Interviewer: The target is a DUF6841 domain-containing protein from Leptolyngbyaceae, possibly just one domain of it: MNDAFTNSKTIASDPLILETFQDYAEAFETLDPSVILPFYQYPAILISEQKPVKITNKIIGWAAFKIAMTRLKRRGYDHSKTESLEVRQVRDNLAIITGTVIRYKKDNSELERFDLNYTLRKVKSDWKIIVGTLLEVAEKSA

The starting minibinder is: MTKAEKVEELKKLGKGGKQLAKDLVNLFFNQYSSSDEELYLSEEEIKDIDEDVLESHYQMAKKIVNS

Folding the sequences together gives this model.
């Protein structure tokens, strides 16, 4: 049977991959470390242009997220939008998500913008983050 | 306890022999420090610390050391 409604090539291997990441992105907006800790499988790694942060367990994860989220709150963070999310399931238990995340203040002014690359591993029946990469979008030279 | 005094107490808790406390304290200092000096924060960097964050990390480090 041909499904004409899905005319484009899609990333619809396991729909739970994208759903999990979207739930994570929504949970992140709470700025509560305890809400986002369950989305990770430990050890996990957070990567940026700065020194990588190795999160060996929930306690270290809590500490890292508490610092990051408090800074974000002080800078006026209110909400995020993700754009151009692409899911590639590379193995039965391994997936990569790429795209862009834009963080906004309450008045919808842009706070910061990153290219994102997240690696998820299926643990039993759940997809968990094991690597999260956020790279600041470079300013174009004029 | 002043913010600066609490930072010094936190540093001491990281030296108490518990690896998890050391890792927690190292994470805290690495997130606030711009220098290469180990476990060092300038006066300006200490002022930038959110007191609620410092208190929560301090209490967690104490819990680890006393466990």
């Amino acid at each position: 049977m041909n499904d004409a409604f899905t005319n484009s090539k899609t990333i619809a291997s396991d729909p739970l991959i994208l759903e999990t990441f979207q739930d994570y992105a929504e949970a992140f907006e709470t700025l509560d470390p305890s809400v986002i800790l369950p989305f990770y499988q430990y050890p996990a790694i957070l990567i940026s242009e700065q020194k990588p942060v190795k999160i060996t367990n929930k306690i270290i994860g809590w500490a890292a997220f508490k610092i990051a989220m408090t800074r974000l709150k002080r800078r006026g963070y209110d909400h995020s939008k993700t754009e151009s999310l692409e899911v590639r399931q590379v193995r039965d238990n391994l997936a990569i998500i790429t795209g862009t995340v834009i963080r906004y203040k309450k008045d919808n002014s842009e706070l910061e913008r990153f290219d994102l690359n997240y690696t998820l591993r299926k643990v039993k029946s759940d997809w968990k983050i094991i690597v999260g990469t956020l790279l600041e979008v470079a300013e174009k030279s004029a | 306890m002043t913010k600066a005094e609490k930072v010094e107490e936190l540093k001491k808790l990281g030296k108490g022999g518990k690896q998890l406390a050391k890792d927690l304290v190292n994470l805290f200092f690495n997130q606030y420090s711009s220098s290469d000096e180990e476990l060092y924060l300038s006066e300006e960097e200490i002022k930038d610390i959110d007191e609620d964050v410092l208190e929560s990390h301090y209490q967690m480090a104490k819990k680890i050391v006393n466990s």

Designer: All the structures and effects we discuss come from a predictive model rather than measurement, so real binding may differ.

Interviewer: What does L24H do, in the binder's second helix?

Designer: Computed binding goes down sharply. Leu24 only grazes the target's Ile60 and Ala63, yet with histidine there the model cannot place the binder reliably. A polar ring probably suits those nonpolar neighbors poorly.

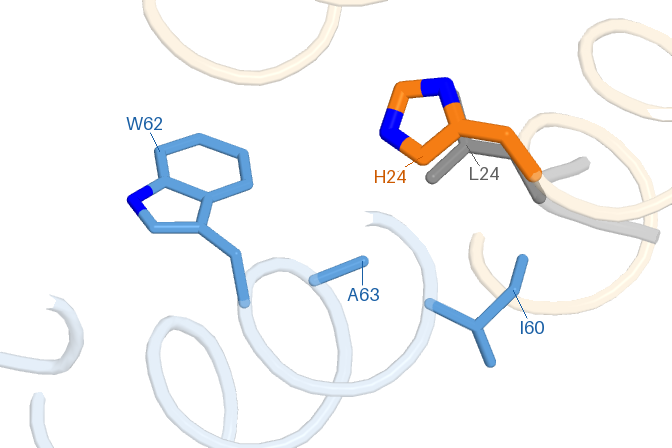
L24H near the target's Ile60, Trp62 and Ala63, with the old side chain gray, the new one orange and target residues blue. These views use one predicted model apiece and draw its polar contacts as dashes; the discussion ignores those that don't recur across predictions.

Interviewer: And Y32S, further along that helix?

Designer: It brings a large drop in computed binding. Tyr32 rests against the target's Ile67 and Arg71, and the serine variant has no dependable pose. Serine is presumably too small to cover what the ring covers.

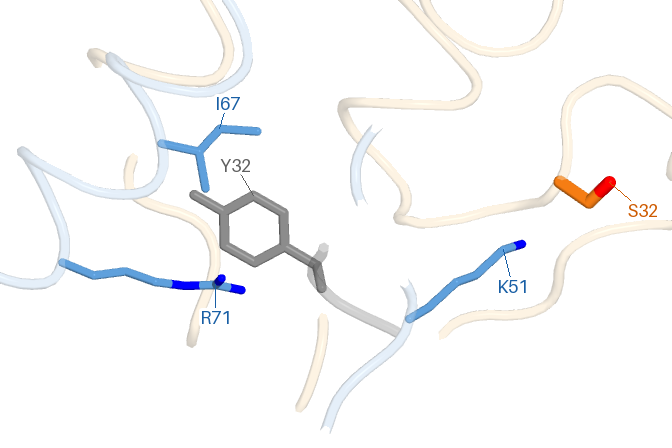
Y32S laid onto the baseline pose, with the target's Lys51, Ile67 and Arg71.

Interviewer: What about L20H/D23M?

Designer: Computed binding goes far down. In the baseline, Leu20 lies against the target's Ile59 and Ile60, and Asp23 against Ile60; the variant's placement is uncertain. Histidine may be too polar for those isoleucines, but either mutation could be responsible.

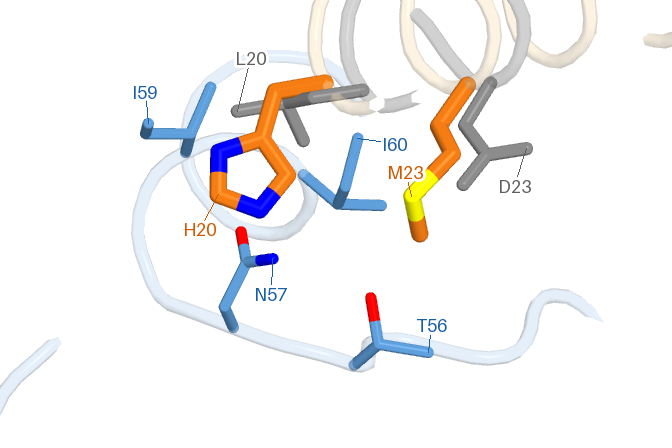
L20H/D23M with the target's Thr56, Asn57, Ile59 and Ile60.

Interviewer: How does D52N fare, in the fourth helix?

Designer: Computed binding falls steeply. Asp52 has no lasting target contact in this baseline, yet swapping its charge for a neutral amide leaves the pose unresolved. The contacts don't explain it.

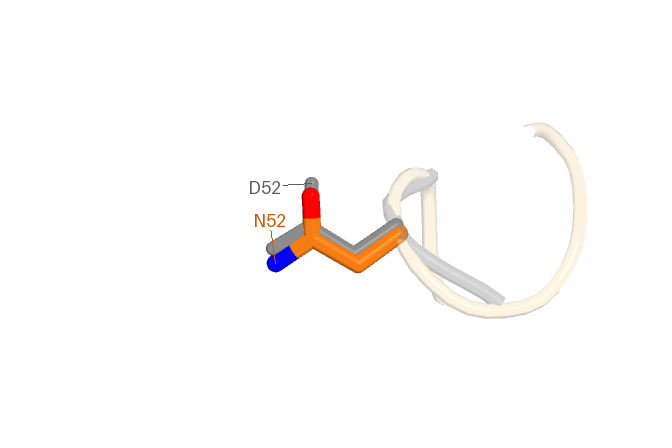
D52N laid onto the baseline pose, with no target residue close enough to draw.

Interviewer: What happens with S35T, in the loop after the second helix?

Designer: Computed binding goes up, and this becomes the baseline. Ser35 makes no persistent contact, whereas threonine, with its extra methyl group, brushes the target's Lys51. So light a touch is thin evidence for a cause.

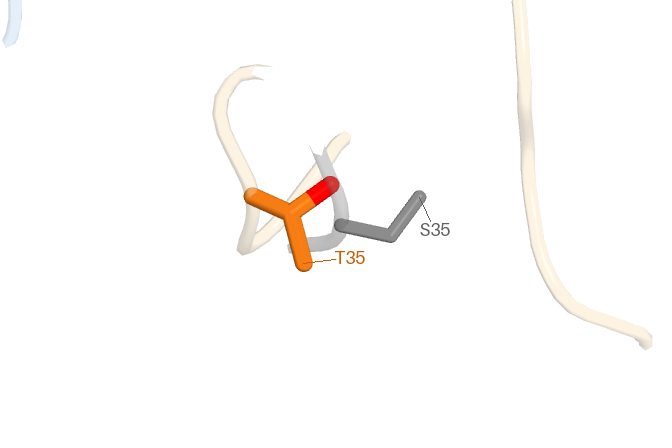
S35T, with no target residue near enough to show.

Interviewer: On that baseline, what about D23Y/D50W?

Designer: The pair sends computed binding sharply down. Asp23 sits against the target's Ile60, while Asp50, in a loop, meets its Thr70 and forms a salt bridge with its Arg74. With both aromatics, no convincing pose emerges. Tryptophan cannot supply that bridge's negative charge, though tyrosine's bulk could matter too.

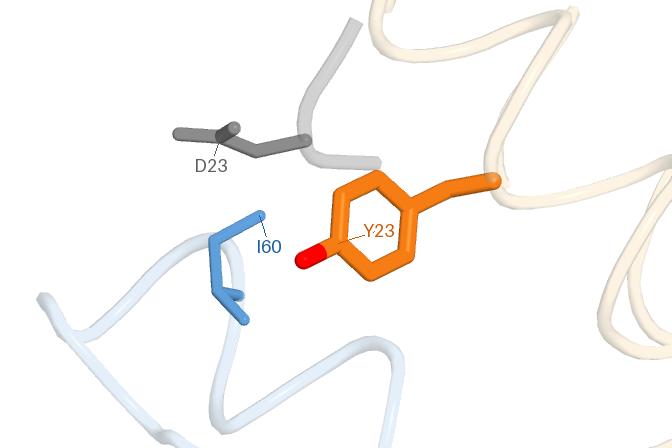
D23Y laid onto the baseline pose, with the target's Ile60.

Interviewer: And K22Y, in the second helix?

Designer: Computed binding goes down, so Lys22 stays. Neither the lysine nor the tyrosine holds a contact with the target, which leaves the decline unexplained.

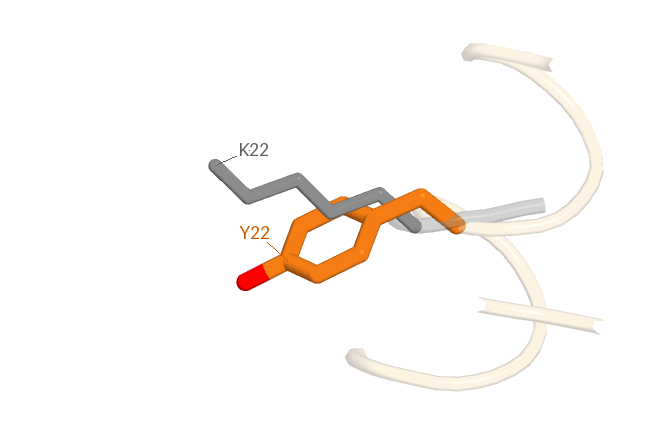
K22Y, with no target residue within drawing range.

Interviewer: What does T35G do to the loop?

Designer: Computed binding is about level, and the baseline keeps threonine. Glycine brushes the target's Lys51 just as threonine does. Since it has no side chain, I infer that threonine's methyl and hydroxyl aren't essential here.

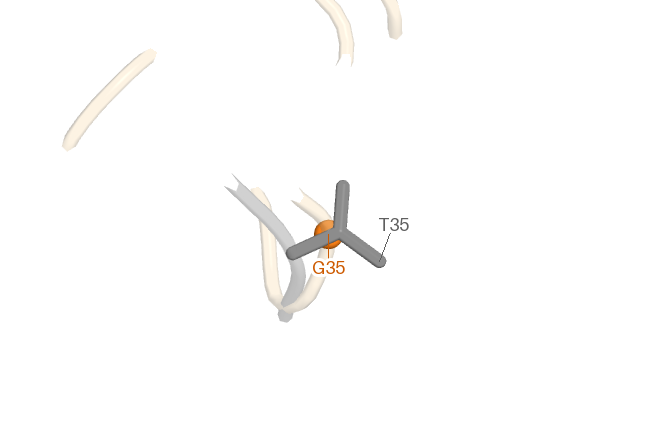
T35G, with no target residue close enough to appear.

Interviewer: How about E51D, in the binder's fourth helix?

Designer: Up goes computed binding, and Asp51 joins Thr35 in the baseline. The mutation shortens the side chain and keeps its charge. Neither version steadily touches the target, so any benefit may be indirect.

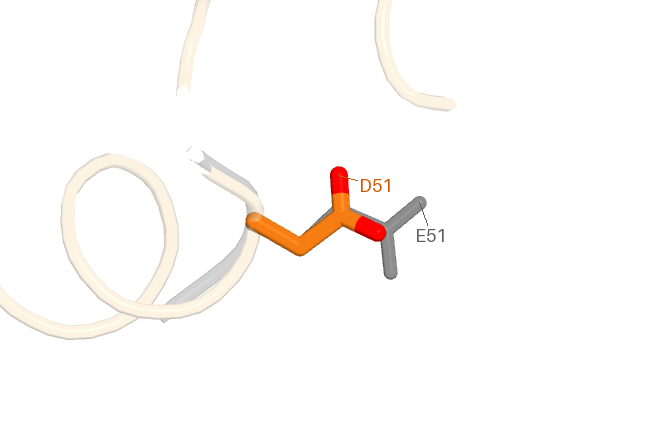
E51D, with no target residue near enough to draw.

Interviewer: What comes of N30Q, in the second helix?

Designer: A large fall in computed binding. Asn30 skims the target's Lys51; the longer glutamine presses against it and hydrogen-bonds to the backbone of the target's Pro52. Meanwhile, the binder's Leu24 shifts from Ile60 to Ala63 on the target, and its Asp50 loses packing against Arg74. The new contacts may come at the expense of the wider fit.

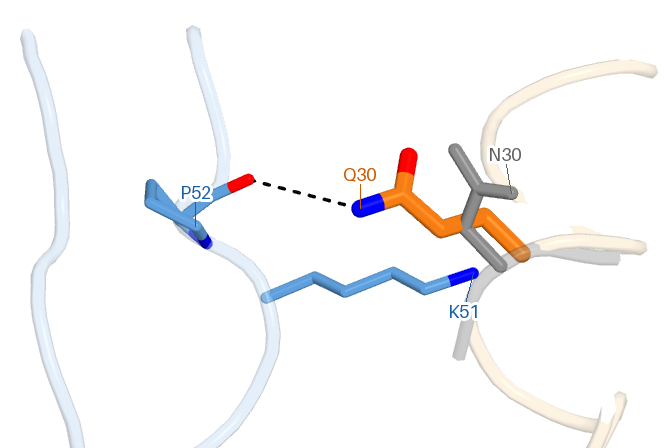
N30Q with the target's Lys51 and Pro52.

Interviewer: And V53I, in the fourth helix?

Designer: Computed binding drops a long way. The binder's Val53 nestles against the target's Thr70, and with isoleucine the model finds no trustworthy arrangement. Both are branched and nonpolar, so the likely trouble is too little room for another carbon.

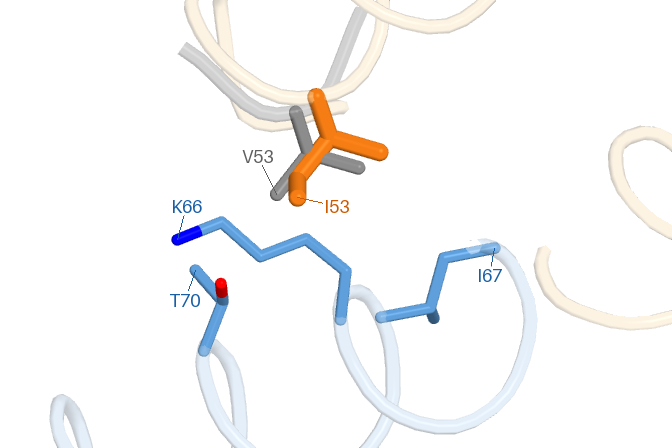
V53I with the target's Lys66, Ile67 and Thr70.

Interviewer: What about L24K/D36Y?

Designer: Together they take computed binding far down. Leu24 now lies against the target's Ile60, and the loop residue Asp36 forms a salt bridge with its Lys51. The variant has no reliable pose. It puts a charge beside a nonpolar patch and removes an ion pair, and either could hurt.

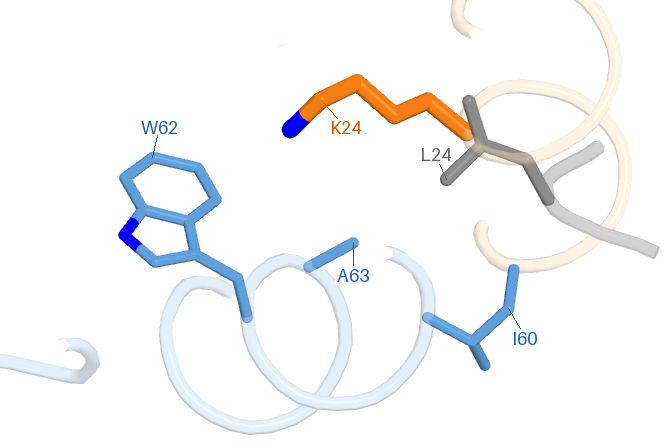
L24K with the target's Ile60, Trp62 and Ala63.

Interviewer: How does L20M/T35M turn out?

Designer: Computed binding goes down heavily. Leu20 covers the target's Ile59 and Ile60, and Thr35 lightly touches its Lys51, but with the methionines the placement becomes doubtful. Their long, flexible chains may fit less well, though I can't separate their effects.

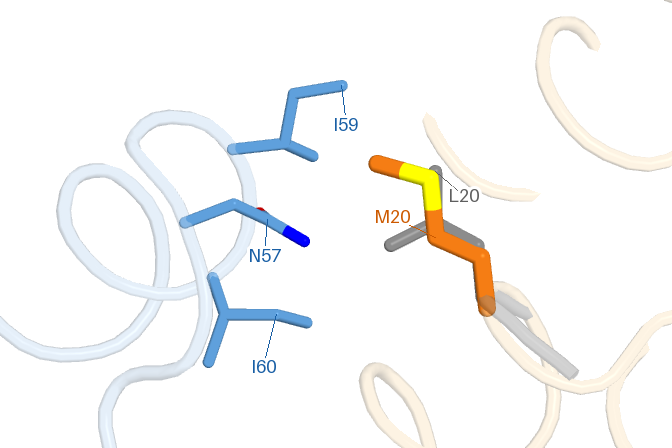
L20M laid onto the baseline pose, with the target's Asn57, Ile59 and Ile60.

Interviewer: And L24H/F28L, both in the second helix?

Designer: Computed binding sinks far below the baseline. Leu24 meets the target's Ile60 and Phe28 just reaches its Ile67; the variant gives no settled pose. L24H alone causes a large drop in the starting design, so this tells us little about the smaller leucine at 28.

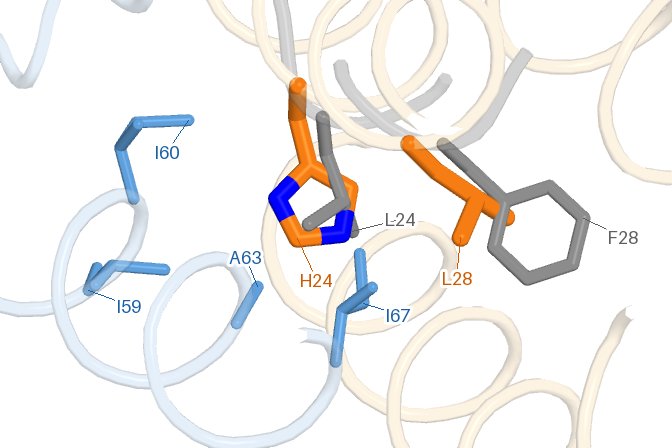
L24H/F28L with the target's Ile59, Ile60, Ala63 and Ile67.

Interviewer: What does L27I do in the same helix?

Designer: It lowers computed binding greatly. Leu27 sits on the target's Ala63 and Ala64. Isoleucine keeps those contacts and adds Ile60, while the binder's Leu24 moves off Ile60 onto Ala63. Branching closer to the backbone may disturb how the helices fit together, even at identical size.

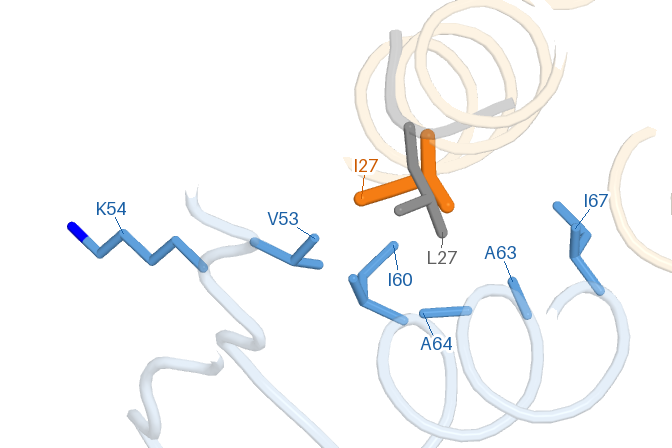
L27I with the target's Val53, Lys54, Ile60, Ala63, Ala64 and Ile67.

Interviewer: What about Q31R, a turn further along?

Designer: Computed binding goes down steeply. Gln31 lies against the target's Ile67 and has a backbone hydrogen bond with its Arg71. With arginine, the binder adopts a different pose, where Arg31 forms a salt bridge with the target's Asp32 and a hydrogen bond with its Ser34. A positive charge near Arg71 may disfavor the original arrangement.

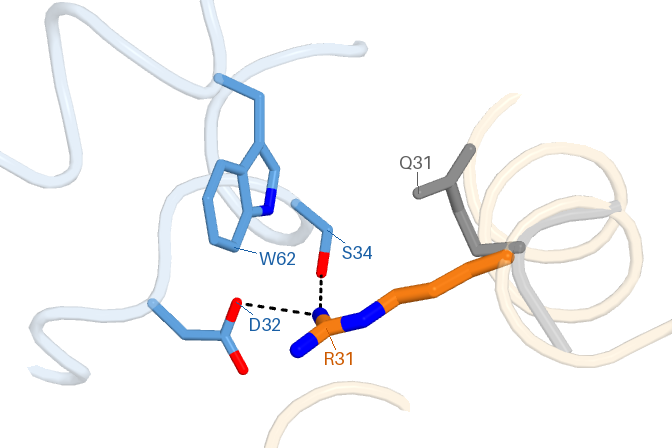
Q31R with the target's Asp32, Ser34 and Trp62, the old binder laid onto the new pose.

Interviewer: And S56T/H57F, in the fourth helix?

Designer: Computed binding goes up by a wide margin, making this the baseline. Thr56 rests on the target's Trp62, as serine does. His57 touches the target's Ala63, Lys66 and Ile67 and hydrogen-bonds to the Ala63 backbone; Phe57 keeps only the packing against Ala63 and Ile67. Elsewhere, the binder's Gln31 gains a hydrogen bond to the target's Arg71, while Tyr32 loses touch with that arginine.

Both mutations add nonpolar surface, which plausibly suits this patch enough to outweigh histidine's hydrogen bond. Neither appears alone, so the credit belongs to the pair.

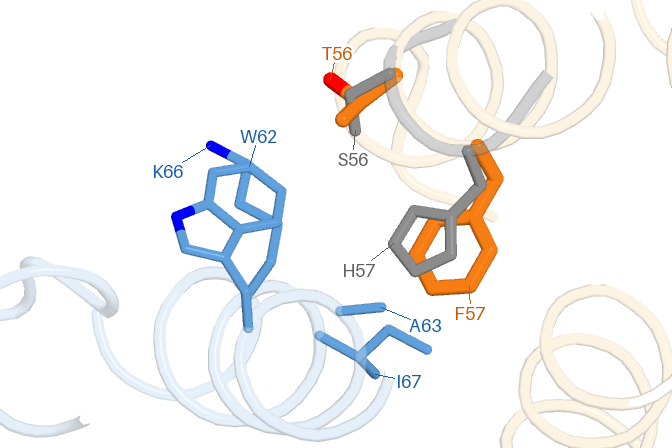
S56T/H57F with the target's Trp62, Ala63, Lys66 and Ile67.

Interviewer: From there, what does L20M/F28Y do?

Designer: Computed binding suffers a large fall. Met20 keeps leucine's contacts with the target's Ile59 and Ile60 and also reaches Asn57. Tyr28, like phenylalanine, only grazes its Ile67. However, the binder's Gln31 loses the added hydrogen bond to Arg71, and its Asp52 loses a salt bridge that this baseline makes with the target's Lys66. Either mutation might be shifting the fit.

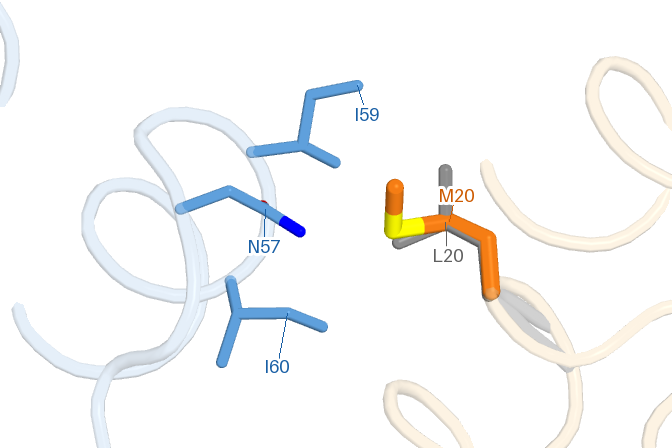
L20M with the target's Asn57, Ile59 and Ile60.

Interviewer: And D50Y/M60F?

Designer: Computed binding goes well down, a large loss. Asp50 contacts the target's Thr70 and pairs with its Arg74, while Met60, in the fourth helix, leans on its Trp62. The variant cannot be placed with confidence. The missing charge, the rigid ring at 60, or both could be the cause.

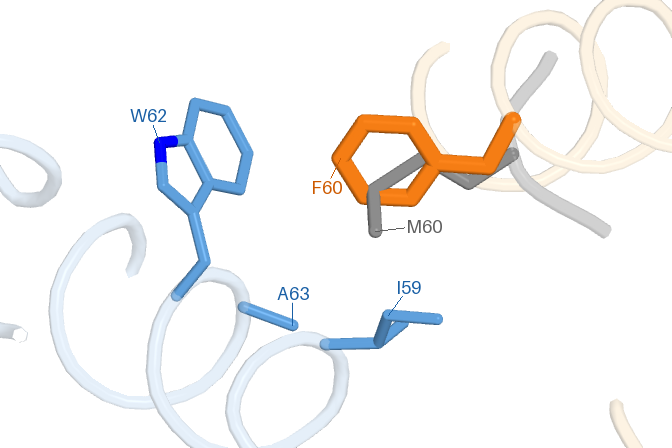
M60F laid onto the baseline pose, with the target's Ile59, Trp62 and Ala63.

Interviewer: Which design comes out best overall?

Designer: The one carrying S35T/E51D/S56T/H57F. Its computed binding is far above the start's, and its interface is predicted with confidence.

Its sequence is: MTKAEKVEELKKLGKGGKQLAKDLVNLFFNQYSSTDEELYLSEEEIKDIDDDVLETFYQMAKKIVNS

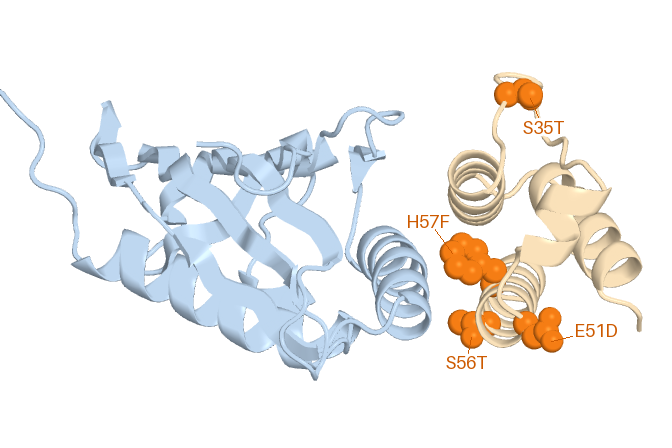
The final complex, with the target pale blue, the binder pale orange and side chains that differ from the start as orange spheres.

Interviewer: So what does this target want from a binder?

Designer: The predictions favor closely fitted, largely nonpolar contacts along the target's helical stretch from Ile59 to Thr70. The binder's Leu20 and Leu24 cover Ile60, with Asp23 alongside, and Leu27 covers Ala63 and Ala64. Its Tyr32 and Phe57 bring rings to Ile67, its compact Val53 meets Thr70, and its Thr56 and Met60 rest on Trp62.

Around that patch, they favor acidic and polar partners for the target's positive residues: the binder's Asp36 for Lys51, Asp52 for Lys66, Asp48 and Asp50 for Arg74, and neutral Gln31 for Arg71. Binder position 35 makes a backbone hydrogen bond with Lys51 in the final design, and earlier accepts threonine or glycine about equally. Aspartate is preferred to glutamate at binder position 51, for unclear reasons.

In the binder, the predictions argue against histidine at 24, serine at 32, arginine at 31, tyrosine at 22 and asparagine at 52. Aromatics replacing the salt-bridging aspartates also fare poorly, though always alongside another mutation. Even N30Q, V53I and L27I bring large computed losses, so neither similar chemistry nor an added contact ensures a better predicted fit.